# Changing a nanobody one side chain at a time against an F420-dependent oxidoreductase

The surface this nanobody covers is built from several β-strands, the end of a helix and a short loop. It mixes small nonpolar side chains with charged ones, including several arginines. It belongs to a TIGR03668 family PPOX class F420-dependent oxidoreductase from the Terrabacteria group.

Target sequence: MPTLAPEEARRRFASATVAYLATLRADGTAALVPIVFEVIGDRVVSLIDPKPKRTPELARLRHIARDPRVALLVDHYEDDWELLWWARAEGVARVVGEGPEREEAMRRLRSKYPQYEALDDPFGDAIVVQVARWSGWSAS

Starting nanobody (VHH, 114 residues): QVQLVETGGGLVQPGGSLRLSCTASGFTGKIYVMTWYRQAPGKQRELVAVIYVANNDTNYTDSVRGRFTISRDNTKNMVYLQMNSLKPEDTAVYYCNVNAKDSWGQGTQVTVSS

Backbone model:
Amino acid sequence: MPTLAPEEARRRFASATVAYLATLRADGTAALVPIVFEVIGDRVVSLIDPKPKRTPELARLRHIARDPRVALLVDHYEDDWELLWWARAEGVARVVGEGPEREEAMRRLRSKYPQYEALDDPFGDAIVVQVARWSGWSAS
Amino acid sequence: QVQLVETGGGLVQPGGSLRLSCTASGFTGKIYVMTWYRQAPGKQRELVAVIYVANNDTNYTDSVRGRFTISRDNTKNMVYLQMNSLKPEDTAVYYCNVNAKDSWGQGTQVTVSS
Repeated sequence: MPTLAPEEARRRFASATVAYLATLRADGTAALVPIVFEVIGDRVVSLIDPKPKRTPELARLRHIARDPRVALLVDHYEDDWELLWWARAEGVARVVGEGPEREEAMRRLRSKYPQYEALDDPFGDAIVVQVARWSGWSAS
Repeated sequence: QVQLVETGGGLVQPGGSLRLSCTASGFTGKIYVMTWYRQAPGKQRELVAVIYVANNDTNYTDSVRGRFTISRDNTKNMVYLQMNSLKPEDTAVYYCNVNAKDSWGQGTQVTVSS
């Protein structure tokens, strides 16, 4: 059975460039959005637009503020199905304002995504997911 | 606004046990999740255990799975951490948390030393 060990799942999760973040709406239904992210130890970090409006970013902030349970998925698809895999992180999210934790997230995200150099300063808050469980699967 | 009080820490020998308690007060609204974190000197705070209120599902970081048990008192806003088979690497200040809010108590020191 090609279930990934937690350490391998984390390693593969960290190698991806896009993850899909699931949050919970007030009625218990799931909301999904793609994010760019970085893995720092057992945390998954991302940044929010400093000028949020009536957008999916505002919705996920409200979801997390009410119910911090989240999951994230990354995957690898290609035409050779023997090479497919996915990795998942499950944990609790918090929204982090100015301070050392947000500064660390900013540094790591700028290193991973050069596109951040073109964005306005200052950045908004960070979303920090404290991961309780790494899991995954691979075809081989 | 939320006040968290952790108790039950102390000095124990390797292989020993401790039971931590946390009382949450001043919280308004629904509680969805209660957690234990720990922070060793010079390290970042790390998750230890989580309990989901709706169904009492639990999860643990790998280094404590099988040794630690998180539980809660359904009639009170209290969460517990039973720590068995303690190792020196479990030495840290332990903190509880509610709904992953940025609100922390003083924590309780656990020291595992021969």

Every statement about binding here comes from a prediction, and structures and outcomes alike are computed rather than measured. Residues are numbered sequentially along each chain, not by an antibody scheme.

In the starting model, the binder's CDR1 meets the target's helix end and loop: Tyr32 lies against Arg66 and Asp67, and Val33 against Pro68. From CDR2, Tyr52 rests on target Arg69. In CDR3, Ala100 touches target Pro68, while Lys101 hydrogen bonds to the backbone of target Ala65. The framework takes part too, with Tyr37 on target Gln130, Leu47 on Gln130 and Ala132, and Gln44 hydrogen bonded to Arg43 and Glu104.

Each mutant is made from the best design so far, called the baseline, and is compared with it.

## 1. Tyr52Trp

Tyr52Trp, in CDR2, gives a predicted loss of affinity. The tyrosine lies against target Arg69, a common pairing because arginine offers a flat charged group and a hydrocarbon stem to an aromatic face. Tryptophan is also aromatic, but its larger ring system may not fit the same space. The mutant cannot be placed reliably on the target, so this remains an inference, and Tyr52 stays.

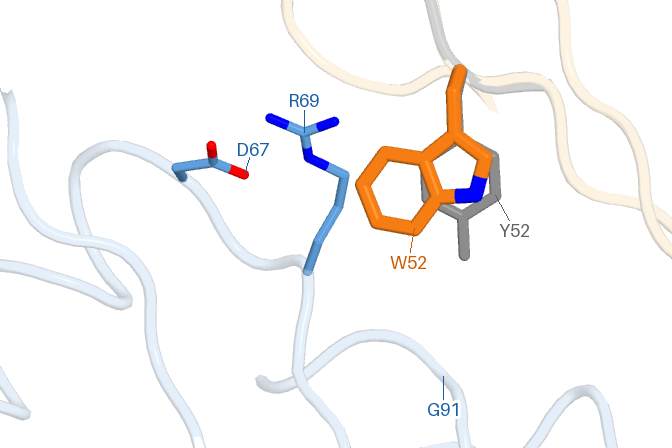
Tyr52Trp laid onto the earlier design's pose, with the old side chain in gray, the new one in orange, and target Asp67, Arg69 and Gly91 in blue. Throughout, dashed lines are the polar contacts of just the one model drawn; the text counts only contacts that most of the models share.

## 2. Val33Thr

With Val33Thr in CDR1, predicted affinity falls sharply. Valine makes a nonpolar contact with the ring of target Pro68. Threonine has nearly the same shape but swaps a methyl for a hydroxyl, and it yields no dependable model of the complex. A likely reason is that the hydroxyl gives up water without finding a hydrogen-bond partner. The baseline keeps valine.

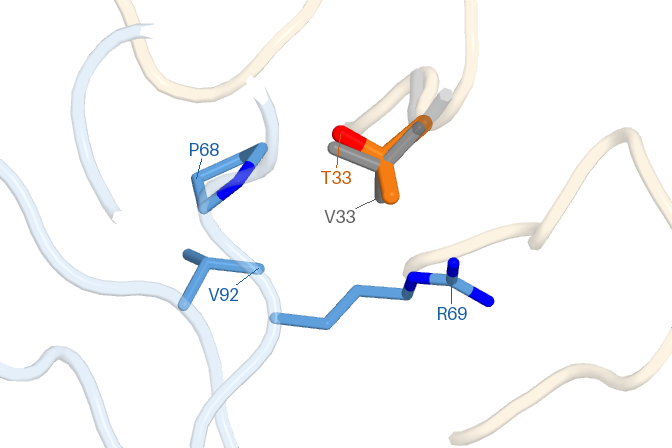
Val33Thr superimposed on the earlier design's pose, beside target Pro68, Arg69 and Val92.

## 3. Tyr32Leu

Predicted affinity decreases with Tyr32Leu. This CDR1 tyrosine hydrogen bonds to target Arg66 and lies against both Arg66 and Asp67. Leucine has neither the hydroxyl nor the flat ring, and its binding geometry is uncertain. This mutant alone cannot tell us which missing feature matters, and it is set aside.

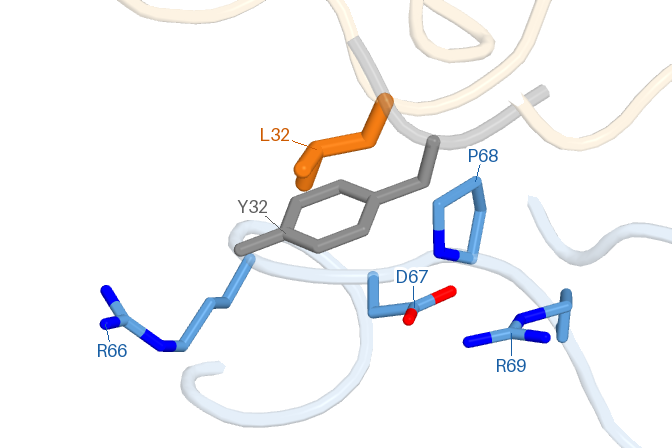
Tyr32Leu with target Arg66, Asp67, Pro68 and Arg69.

## 4. Val50Leu

Val50Leu, in CDR2, brings a predicted gain. Valine only grazes target Ala132, whereas leucine, longer by one carbon, settles against it. Elsewhere, binder Tyr32 picks up a contact with target Pro68. The longer side chain probably fills a gap over a small nonpolar residue, and the second contact shows that a change can have effects beyond its own position. Leu50 joins the baseline.

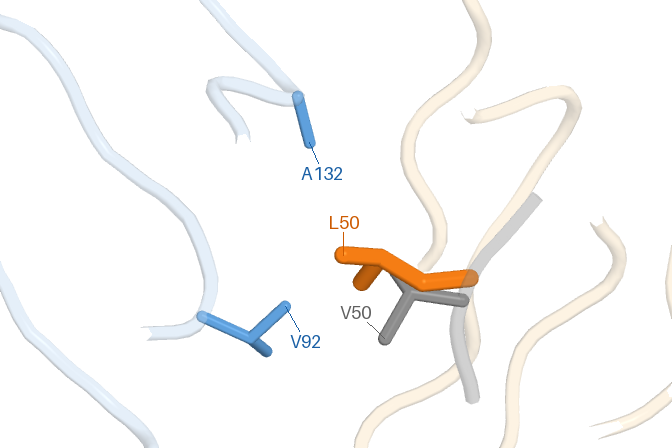
Val50Leu next to target Val92 and Ala132.

## 5. Ala100Phe

A large predicted loss follows Ala100Phe in CDR3. In the baseline, the alanine methyl already touches target Pro68 and Val92. Phenylalanine suits those residues chemically, yet no convincing bound arrangement emerges. There is probably too little room for a ring where a methyl is enough to make contact. Ala100 is retained.

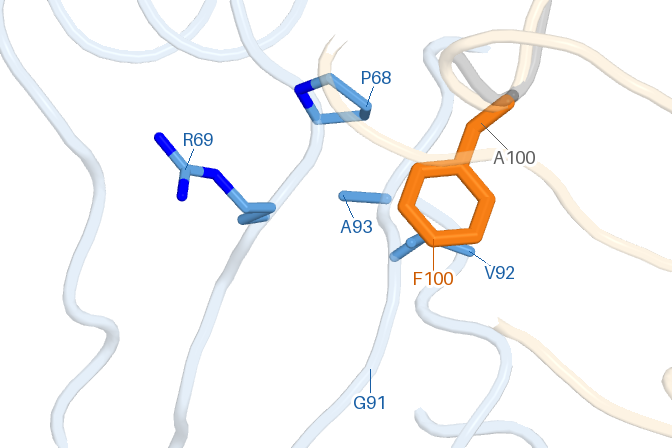
Ala100Phe laid onto the earlier design's pose, with target Pro68, Arg69, Gly91, Val92 and Ala93.

## 6. Val33Ala

Val33Ala makes predicted affinity fall steeply. The baseline valine touches both Pro68 and Val92 of the target, spanning the loop and a strand. Alanine lacks valine's two branching methyls and probably leaves that nonpolar patch poorly covered, although the mutant's model is too uncertain to show it. Valine remains in place.

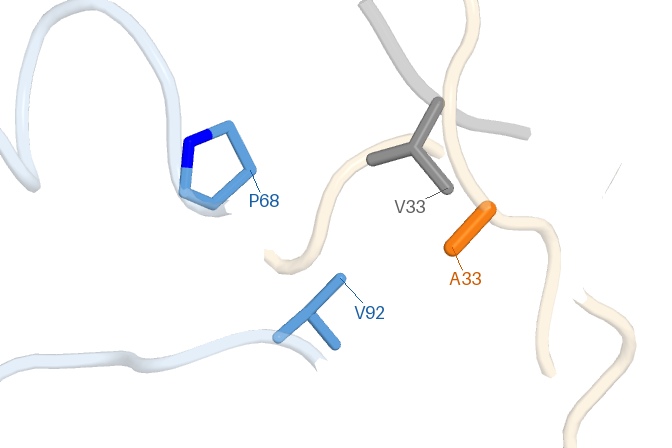
Val33Ala alongside target Pro68 and Val92.

## 7. Tyr32Asn

For Tyr32Asn, the predicted loss is large. The baseline tyrosine lies along target Arg66, Asp67, Pro68 and Arg69, and still hydrogen bonds to Arg66. Asparagine can form hydrogen bonds too, but it is short and offers little nonpolar surface. The complex becomes poorly defined, which suggests that a polar group cannot stand in for broad packing here. The change is dropped.

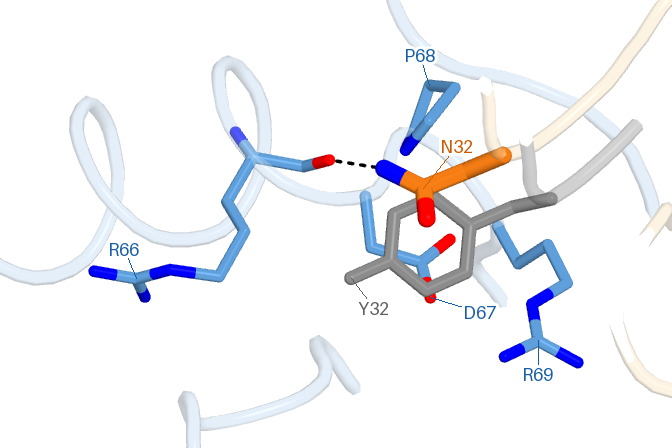
Tyr32Asn and the target stretch from Arg66 to Arg69.

## 8. Tyr32Arg

Predicted affinity decreases greatly with Tyr32Arg. The ring that covers target Arg66 through Arg69 gives way to a flexible, positively charged chain, whose contacts cannot be assigned with confidence. Target Asp67 could in principle pair with it, but that aspartate sits among two arginines. Repulsion may therefore add to the cost of losing the ring. The baseline is unchanged.

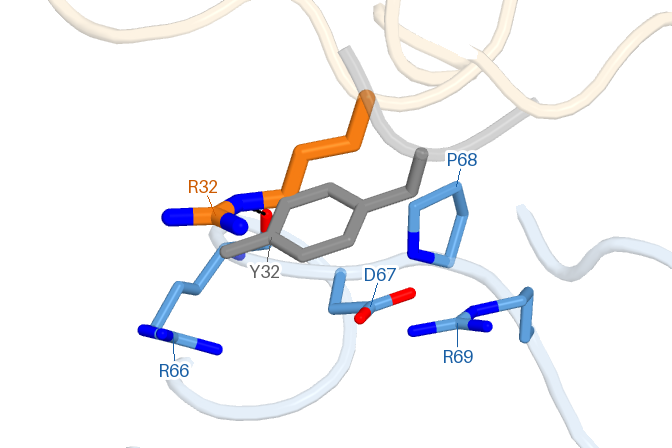
Tyr32Arg near target Arg66, Asp67, Pro68 and Arg69.

## 9. Tyr32Leu

Tyr32Leu, now made on the baseline carrying Leu50, again gives a predicted loss. The tyrosine's hydrogen bond and its packing along the target loop are replaced by no trustworthy pose, and tyrosine stays. The penalty is milder than with asparagine or arginine, so nonpolar bulk may supply part of what this position needs.

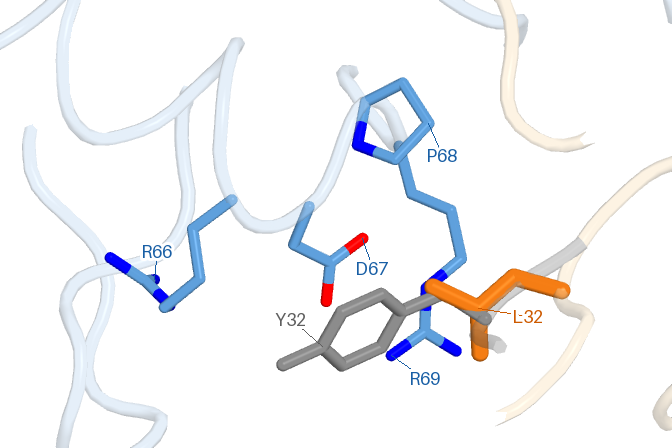
Tyr32Leu beside target residues Arg66 through Arg69.

## 10. Tyr32Trp

Tyr32Trp produces a large predicted loss. Tryptophan keeps an aromatic face that might cover target Arg66 through Arg69 as tyrosine does, but the mutant finds no well-supported placement. Being aromatic is evidently not enough, and the fused rings may be too wide for this site. The change is not carried forward.

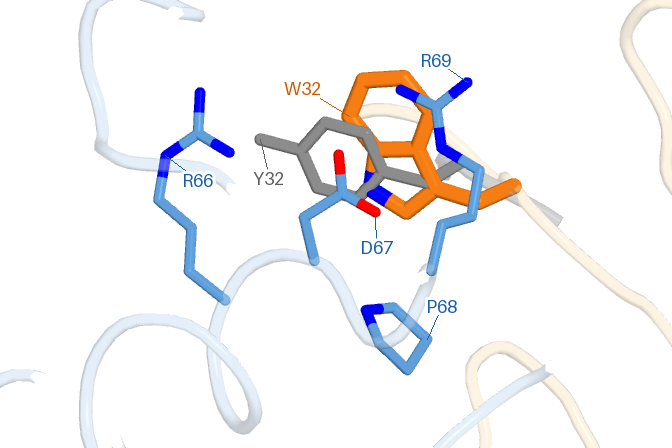
Tyr32Trp shown with target Arg66, Asp67, Pro68 and Arg69.

## 11. Val33Ile

With Val33Ile, predicted affinity falls far below the baseline. Isoleucine adds just one carbon to the side chain that touches target Pro68 and Val92, yet the modelled complex is no longer reliable. Smaller, larger and more polar replacements have now each caused a large predicted loss. Together they suggest a snug nonpolar site that closely matches valine, which is kept.

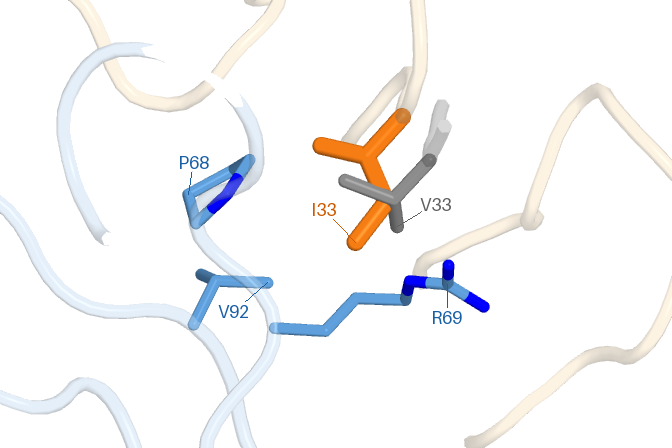
Val33Ile with target Pro68, Arg69 and Val92.

## 12. Tyr32Phe

Predicted affinity rises with Tyr32Phe. Removing the hydroxyl removes the hydrogen bond to target Arg66, while the ring keeps its contacts with Arg66, Asp67, Pro68 and Arg69. The earlier losses at this position therefore seem to reflect the ring's fit more than the missing bond.

The contacts alone do not explain why phenylalanine does better. One possibility is that the hydrogen bond fails to repay the cost of drawing the hydroxyl out of water. Phe32 enters the baseline alongside Leu50.

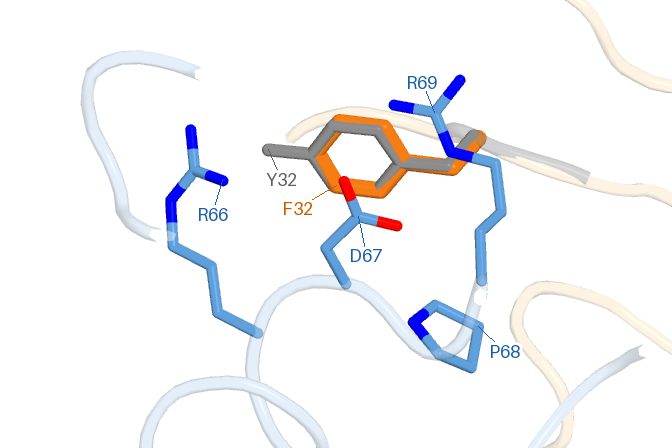
Tyr32Phe against the target segment from Arg66 to Arg69.

## 13. Phe32His

Phe32His leads to a predicted decrease in affinity. Histidine still meets target Asp67, Pro68 and Arg69, but it loses phenylalanine's contact with Arg66. Elsewhere, binder Leu47 loses its packing against target Ala132. A flat ring of roughly similar size appears able to hold the pose, although this smaller, more polar one covers less of the site. Phe32 stays.

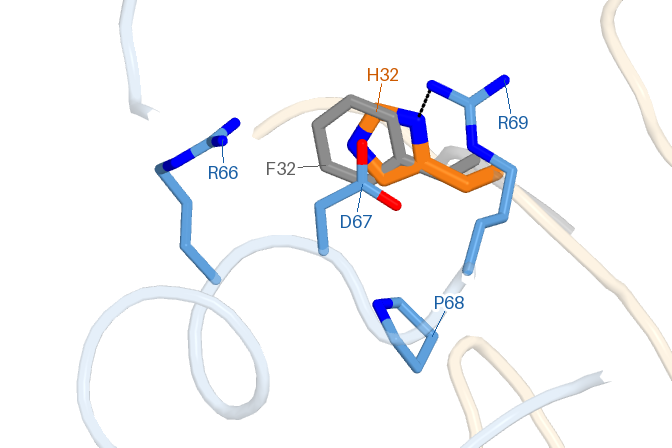
Phe32His with target Arg66, Asp67, Pro68 and Arg69.

## 14. Asn59Pro

Asn59Pro, in CDR2, yields a large predicted gain. Asparagine touches only target Ala132, whereas proline lies against both Ala132 and Arg133. Two other binder residues gain contacts as well: Leu50 meets target Val92, and Asp57 forms a salt bridge with target Arg133.

Proline presents a compact nonpolar ring and restricts the backbone. It may both improve local packing and hold this part of CDR2 where Asp57 can reach its partner, though one mutant cannot separate those effects. Pro59 is carried forward.

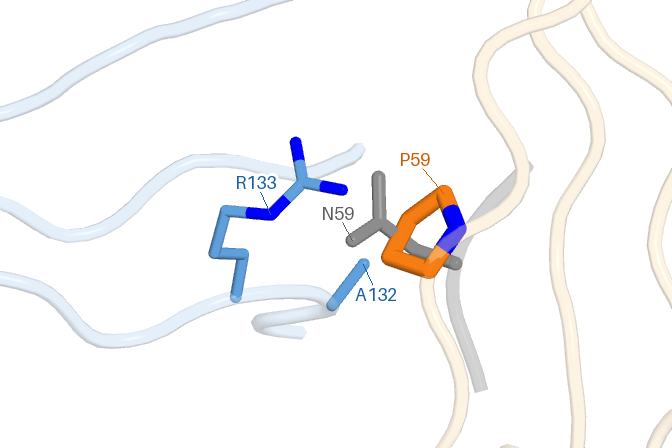
Asn59Pro beside target Ala132 and Arg133.

## 15. Leu50Thr

Predicted affinity falls heavily with Leu50Thr. In this baseline, leucine rests on target Val92, while the threonine mutant has no clear position on the target. Threonine is shorter and partly polar, so it probably gives up both reach and nonpolar contact. That reading agrees with leucine's earlier advantage over valine, and Leu50 is retained.

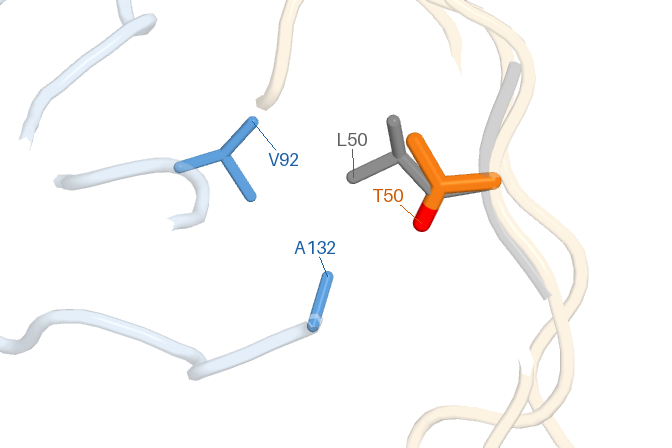
Leu50Thr superimposed on the earlier design's pose, with target Val92 and Ala132.

## The resulting design

The best design overall is Tyr32Phe + Val50Leu + Asn59Pro. It shows a large predicted gain in affinity over the starting nanobody, and its interface is modelled with confidence.

Final sequence: QVQLVETGGGLVQPGGSLRLSCTASGFTGKIFVMTWYRQAPGKQRELVALIYVANNDTPYTDSVRGRFTISRDNTKNMVYLQMNSLKPEDTAVYYCNVNAKDSWGQGTQVTVSS

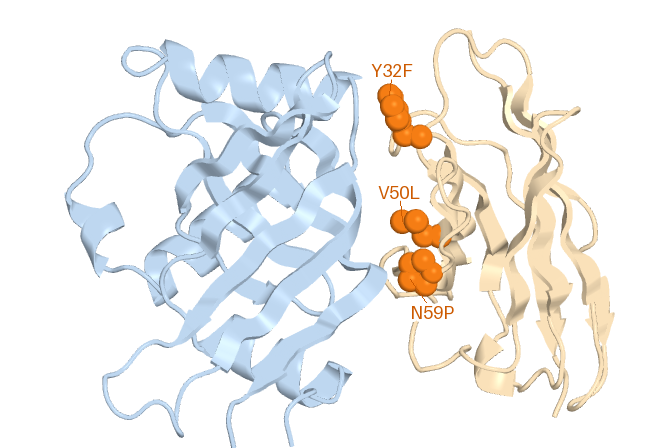
The whole final complex, with the target in pale blue, the binder in pale orange, and the side chains that differ from the start as orange spheres.

## What this target wants from a binder

The predictions favor closely fitted nonpolar side chains over target Pro68, Val92 and Ala132. At binder position 32 they prefer a plain six-membered aromatic ring, which in the final model lies along target Asp67, Pro68 and Arg69. Around target Val92, they favor valine at binder position 33, leucine at 50 and a small alanine at 100. Proline is preferred at 59, where it covers target Ala132 and Arg133 and is accompanied by the salt bridge from binder Asp57. At 52, tyrosine suits target Arg69 better than tryptophan does.

Other binder contacts appear in the final model but are not tested by any change. These are Tyr37 and Leu47 on target Gln130, Leu47 on Ala132, Asn99 on Pro68, and the hydrogen bonds from Gln44 to target Arg43 and from Lys101 to the Ala65 backbone.

The predictions disfavor excess bulk, as with tryptophan at binder position 32 or 52, isoleucine at 33 and phenylalanine at 100. They also disfavor shorter or more polar side chains at 33 and 50, and a nonaromatic residue or histidine in place of Phe32. Although this surface is rich in arginine, every change with a predicted gain makes the binder more hydrophobic with little difference in side-chain size.